# Shaping a minibinder for cyclic pyranopterin monophosphate synthase

The target was cyclic pyranopterin monophosphate synthase from Alicyclobacillus acidocaldarius.

Target sequence: MAVAEAHIRMSRATRDAIVHHAVAKGDVMKVAEVAGIMAAKRTSDLIPLCHPVPLHHVSVRIEEHALQAEEAVFRVRAEVRTAHQTGVEMEALTAASVAALTVYDMCKKADRGMTISDVRLVFKDGGASGRYERNEHGGSGSG

Starting binder sequence: MISAAAQERLDAAFDVLEAQFRNVYRMADEAEDSGDGNSERRKEFSERINQIADLLDKAFESVDV

Predicted starting complex, target first:
């Protein structure tokens, strides 16, 4: 199992459009979550050293992480599981990254200044390198 | 433990839903570009995306232990 996250920072106006479902292409969060799930299964097509791994669980959730007067940050969380002994951290990282890119793509006409950041592994268990768990839980990720 | 047959059924369901998702997204993009997009069309696309997301979750649940 592996869990990864990404952040996407945007203007308050873009956040309001997302929350009020005013983006023309539809529900930004649902589209991005599905795109992330699909990306997890396509990771070996994108990352040259990754081999195809059968996945039996993929979930992607996007939640508001911070809201300020002029900006908002959404956090993408991707969880991936396999029955294989192979680590799936790259699948989780890819899912989180593509979900964030999909939010950007759907909102780019309104906010080309959106920034994707903090693409990082949160937790993994399995694979040759064993267990990893990130100890930092920041809402204020300048970084 | 997932069987090879169960994994094959999951992968087949995923491929169908992925094709449906790409088609719905393309149609929404085309409607926006042509100016045909309105609140009813946006609601229709959102409902279809939600249906696809729900079916993906169910497909994974059917093999998850």

Every structure and binding outcome described here was predicted computationally, not measured.

## The second helix and the target's strand

Round 1 made L56M+V63I in the binder's second helix. Benchmarked against the parent sequence, here the starting design, the variant ranked lower for predicted binding. Binder Leu56 and Val63 had only grazed target Val34 and His56, respectively, and their replacements made fuller contact. Elsewhere, however, binder Phe14 lost target Met38 and binder Phe21 lost target Ala35. Closer packing by the second helix may have come at the expense of the first.

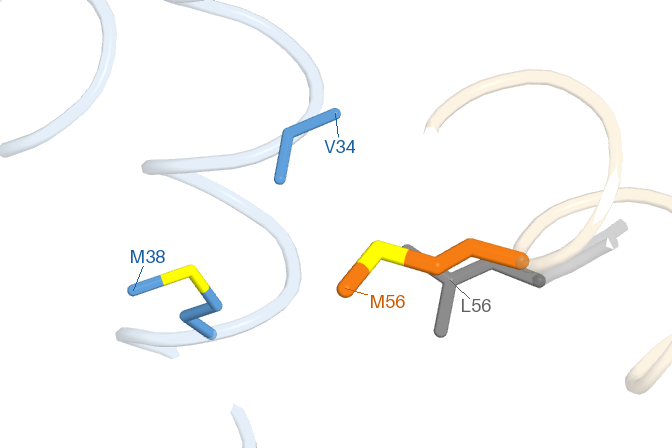
L56M beside target Val34 and Met38, with the old side chain in gray, the new one in orange and target residues in blue. Dashes in these pictures mark polar contacts in a single prediction; the text goes by what most predictions agree on, which may be fewer bonds.

Round 2 gave the binder R42N+N50L+F60V+D64L, along the second helix and its tail, and it was expected to bind worse. The variant could not be placed reliably on the target. In the parent sequence, binder Arg42 met target Ala24, while binder Phe60 lay across target Ile37 and the strand residues His56, His57 and Val58. Valine probably could not span that patch, although any of the substitutions may have contributed.

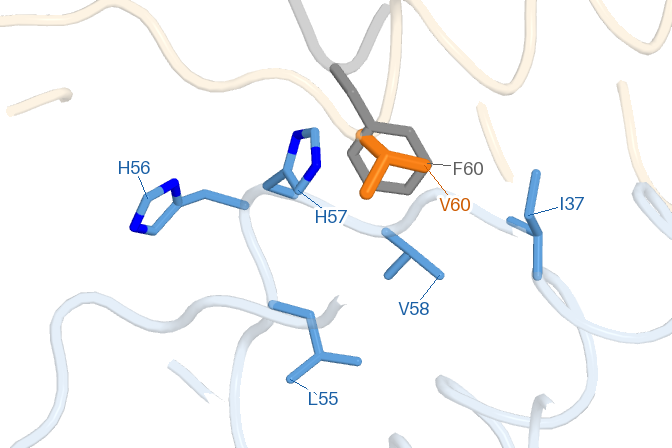
F60V, overlaid on the earlier design's pose, near target Ile37, His56 and Val58.

## The hydrophobic middle

Round 3 combined Q7N+F21L+N50S+A53N across both helices, and predicted recognition of the target was far poorer. No dependable binding arrangement emerged. Binder Phe21 had covered target Val31, Val34, Ala35 and Met38, and binder Gln7 had hydrogen-bonded to the backbone of target Leu55. Leucine offers less surface than phenylalanine, and asparagine has less reach than glutamine, so both interactions may have suffered.

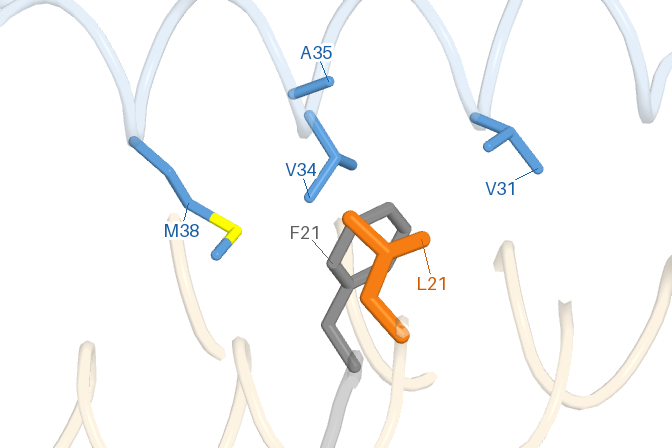
F21L among target Val31, Val34, Ala35 and Met38.

In round 4, the E18S+F21V+E32K+F45P form was predicted to grip the target far less tightly, and its position was uncertain. It shrank binder Phe21 again and removed the first helix's Glu18, which had leaned on target Met38 and formed a salt bridge with target Arg42. It also reversed a charge near target Lys25 and put proline, a helix breaker, inside the second helix. Each was a plausible liability.

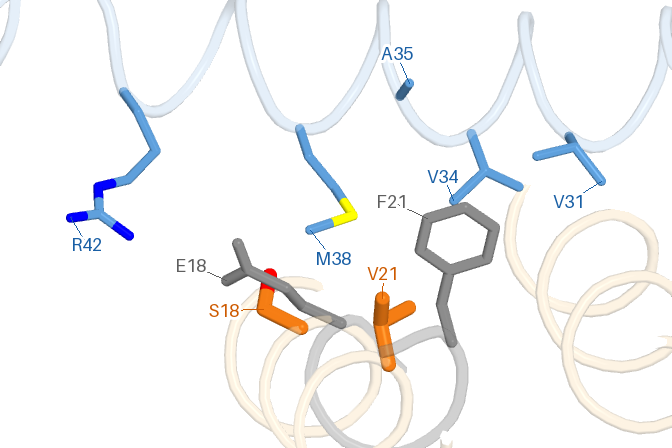
E18S+F21V with target Val31, Val34, Met38 and Arg42.

Round 5 tested E18V+I49T, one substitution in each helix, which ranked below the parent sequence for predicted binding. The model did not settle on a complex. Valine could not reproduce binder Glu18's salt bridge, and threonine was smaller and more polar than binder Ile49, which had rested against target Lys30 and Val31. Either change could have explained the decline.

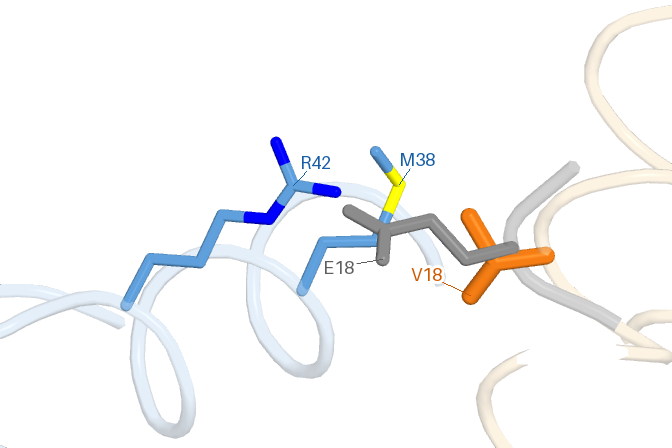
E18V next to target Met38 and Arg42.

## Polar contacts and their neighbours

With D29S+D64N in round 6, the binder was expected to bind the target better. In the first helix, Ser29 gave up aspartate's salt bridge with target Lys25. In the tail, where Asp64 had lacked a steady partner, Asn64 hydrogen-bonded to both the backbone and side chain of target His56. An amide can donate hydrogen bonds that a carboxylate cannot, which may have helped, but neither substitution was tested alone. This variant became the parent sequence.

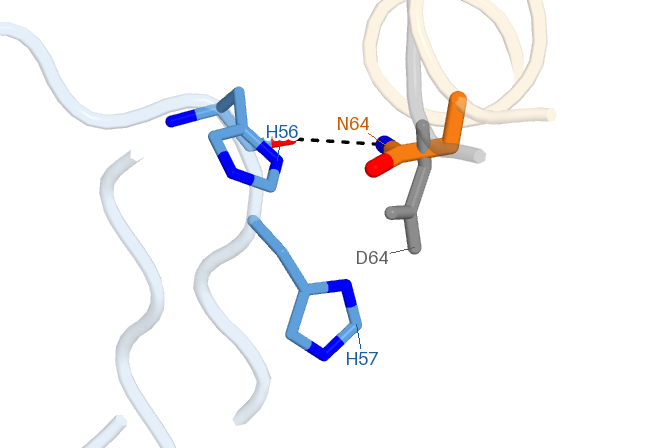
D64N alongside target His56 and His57.

In round 7's F14Q+E18Y variant, modelled recognition was poorer. Binder Phe14, in the first helix, had pressed against target Ile37 and Lys41, whereas glutamine offered only a hydrogen bond to that lysine. Binder Tyr18 touched target Val34, Met38 and Arg42 but lacked the former salt bridge. Binder Phe21 and Tyr25 also lost some packing. A new salt bridge from binder Asp54 to target Lys30 apparently did not compensate.

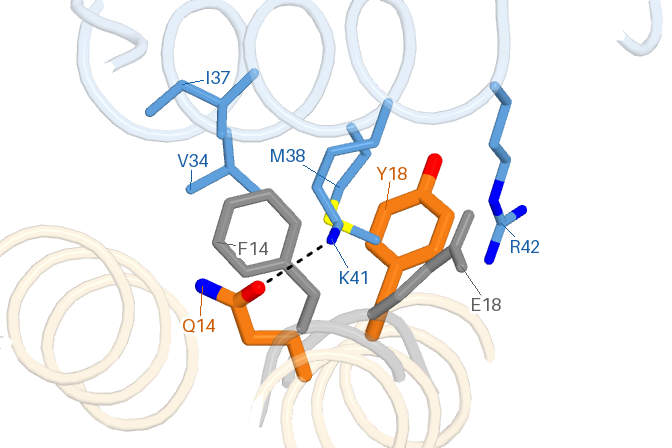
F14Q+E18Y facing target Ile37, Met38, Lys41 and Arg42.

Round 8 produced the D15Q+R42K+S46L+I52F form, whose computed grip was far weaker. With no trustworthy placement for the variant, the cause remained unclear. Binder Asp15, Ser46 and Ile52 had made only glancing contacts, and binder Arg42 had met target Ala24. Crowding was one possibility, since the second helix gained bulk near target Gly26, Asp27 and Val34.

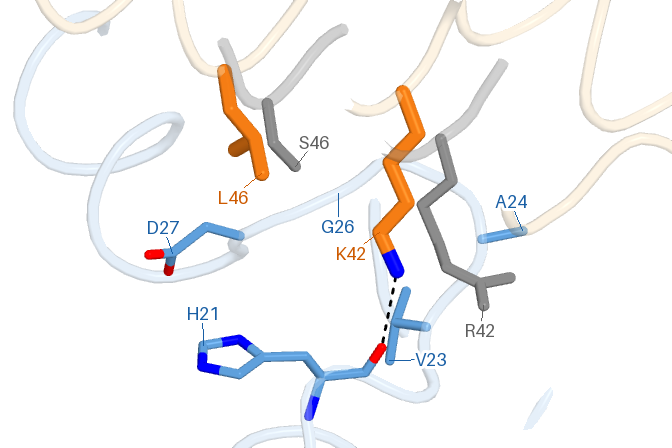
R42K+S46L near target Ala24, Gly26 and Asp27.

## Along the first helix

Round 9 introduced L10F+S29E, which ranked about level with the parent sequence for predicted binding and was not kept. Binder residue 10 switched from target His56 to Lys41, binder Phe14 exchanged target Ile37 for Arg42, and binder Gln7 lost its hold on target Pro54 and Leu55. Binder Glu29 reached target Lys25 but also approached the like charge of target Asp105. Gains and losses may have cancelled.

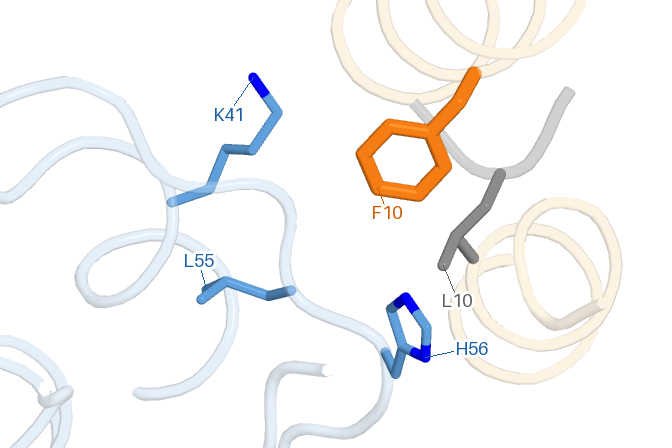
L10F with target Lys41, Leu55 and His56.

Given E18M+D33Q in round 10, the binder was predicted to bind worse. Binder Met18 preserved contact with target Met38 but lost the salt bridge to target Arg42, and binder Gln33 lost aspartate's bridge to target Lys109. Every variant replacing Glu18 had now fared worse, suggesting that its charge mattered, though other substitutions always came along.

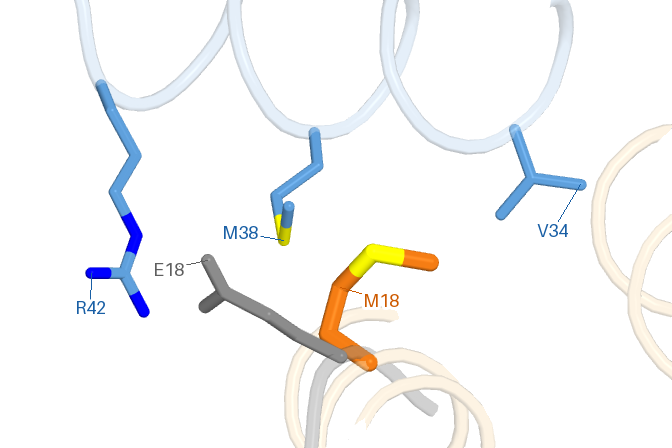
E18M beside target Val34, Met38 and Arg42.

## Around target Val34 and Ile37

The E32A+L56F form in round 11 was modelled as gripping about as tightly as the parent sequence, which stayed in place. Binder Ala32 touched target Ala24 and surrendered glutamate's salt bridge with target Lys25. On the second helix, Phe56 lay against target Val34 and Ile37, where leucine had met Met38. The added nonpolar contact may have offset the missing charge pair.

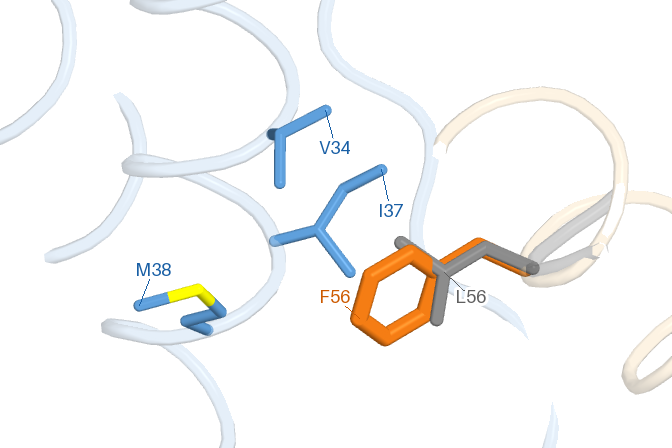
L56F near target Val34, Ile37 and Met38.

Round 12 tried L17Y+F60H, which ranked far below the parent sequence for predicted binding. Binder Leu17 had only brushed target Met38 from the first helix, and tyrosine found no lasting partner. Binder His60 retained target Val58 but lost phenylalanine's contacts with target Ile37, His56 and His57. The smaller, more polar ring seemed the likelier cause, although an effect of Tyr17 could not be excluded.

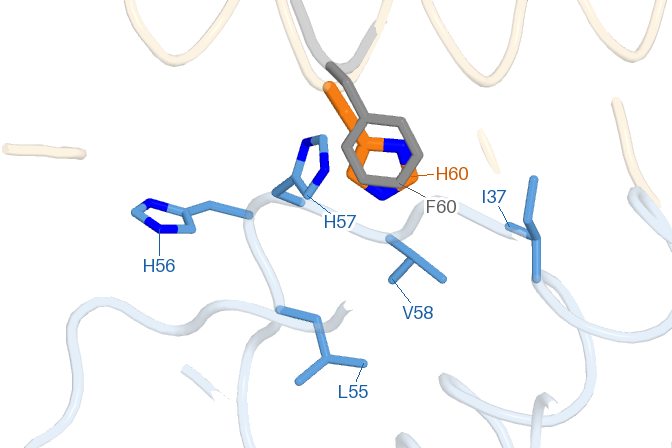
F60H with target Ile37 and Leu55 through Val58.

Once given A53Y+F60S in round 13, the binder was expected to bind far worse, and no reliable complex was found. Serine removed the ring that had linked binder position 60 to the target's helix and strand. Tyrosine, meanwhile, put a large side chain where binder Ala53 had sat against target Lys30. The second helix may have been left with a gap in one place and crowding in another.

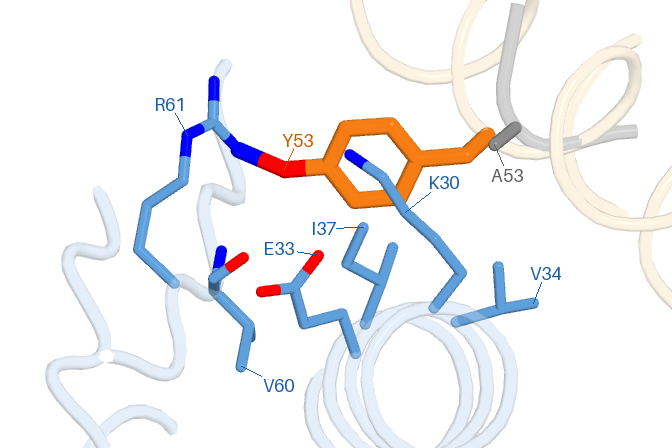
A53Y among target Lys30, Glu33, Val34 and Ile37.

## The target's loop and the ends of the interface

In round 14's L10F+N23Q+E32D+S46D variant, predicted recognition was better. Binder Asp32 lay against target Ala24 and Lys25, and its salt bridge went to target Lys109 instead of Lys25. Where Ser46 had only skimmed the loop, binder Asp46 settled against target Gly26 and Asp27 and hydrogen-bonded to the latter's backbone. Binder Arg42 also gained contact with target His21.

Binder Phe10 again moved to target Lys41, and binder Gln23, like the asparagine before it, had no steady contact. Because L10F had appeared in a neutral round, closer engagement of the loop was an appealing explanation, though unproven. All four substitutions entered the parent sequence.

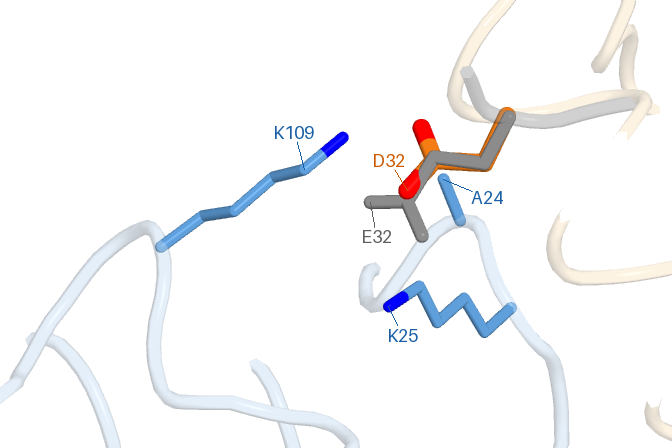
E32D beside target Ala24, Lys25 and Lys109.

Round 15's I2P+R42V form was predicted to grip more tightly and became the parent sequence. In the binder's opening loop, Pro2 rested on target His56, which isoleucine had scarcely reached. Binder Val42 lost arginine's hydrogen bonds to the backbone of target His21 and Val23. Elsewhere, binder Asp32 gained a salt bridge with target Lys25, and binder Leu56 reached target Ile37. The binder may have seated better overall, but the contacts did not reveal which substitution was responsible.

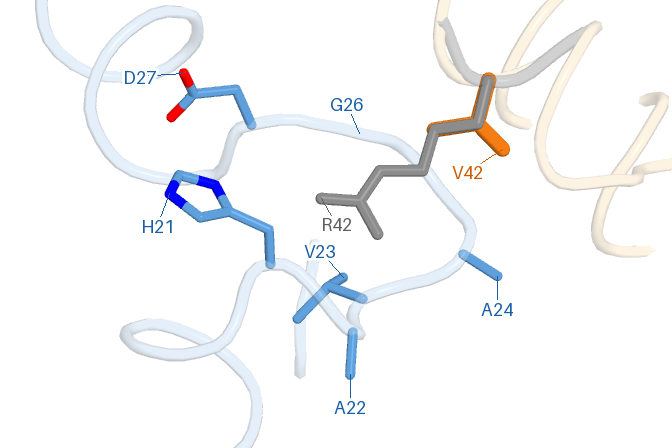
R42V along the target segment from His21 to Asp27.

Round 16 applied F14W+L17F+D46T+F60Y across both helices. Against the parent sequence, it ranked far lower for predicted binding, and its placement was unresolved. Binder Phe14 had fitted against target Met38, Lys41 and Arg42, where tryptophan may have been too large. Tyrosine added a hydroxyl at the binder's closely packed position 60, and threonine may have disturbed the loop contacts of binder Asp46. These effects could not be separated.

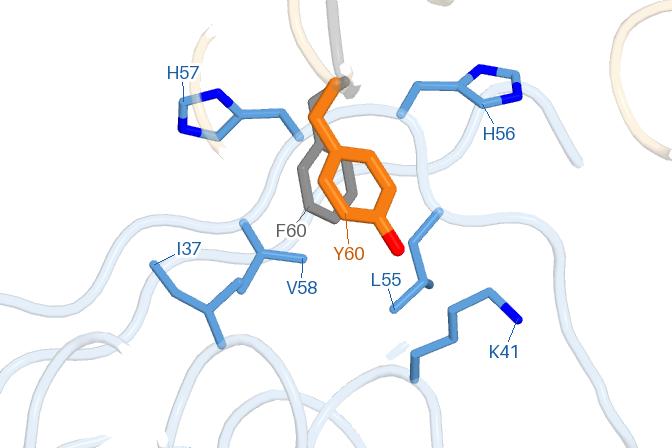
F60Y, overlaid on the earlier design's pose, near target Ile37, Leu55, His56 and Val58.

## The interface as a whole

The best design came from round 15. It carried I2P+L10F+N23Q+D29S+E32D+R42V+S46D+D64N and ranked far above the start for predicted binding, with a confidently modelled interface.

Final binder sequence: MPSAAAQERFDAAFDVLEAQFRQVYRMASEADDSGDGNSERVKEFDERINQIADLLDKAFESVNV

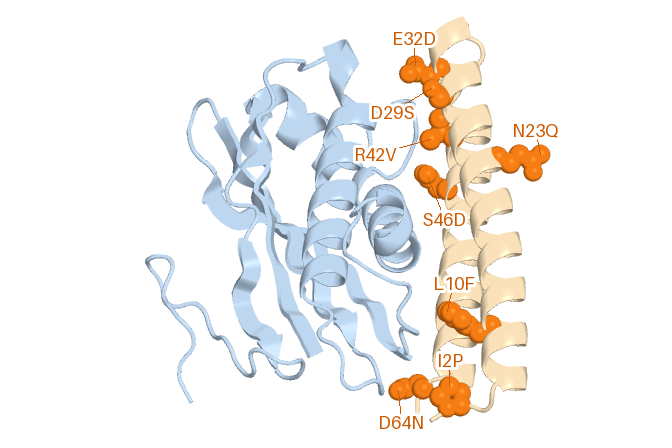
The final complex, with the target pale blue, the binder pale orange and side chains that differ from the start as orange spheres.

The predictions favored a nonpolar centre built on binder Phe14, Phe21 and Phe60. Phe14 covered target Met38, Lys41 and Arg42, Phe21 covered the target's helical face from Val31 to Met38, and Phe60 spanned target Ile37 and the adjacent strand. Binder Ile49 and Leu56 extended this surface, as did Tyr25, which also hydrogen-bonded to target Asp105.

Around that centre, they favored acidic side chains facing the target's positive charges: binder Asp11 at target Lys41, binder Asp15 and Glu18 at target Arg42, binder Asp32 at target Lys25 and Lys109, and binder Asp33 at target Lys109. Binder Asp46 suited the target's loop backbone, and binder Pro2 sat against target His56. The hydrogen bonds first made by binder Asn64 were not among the final contacts, so their lasting value was uncertain.

The predictions argued against replacing the central phenylalanines, even with other aromatics, or removing the charge from binder Glu18, although these changes were only tested in combination. Binder positions 10 and 56 had more room for variation, and the favored designs adjusted the rim while keeping the central side chains intact.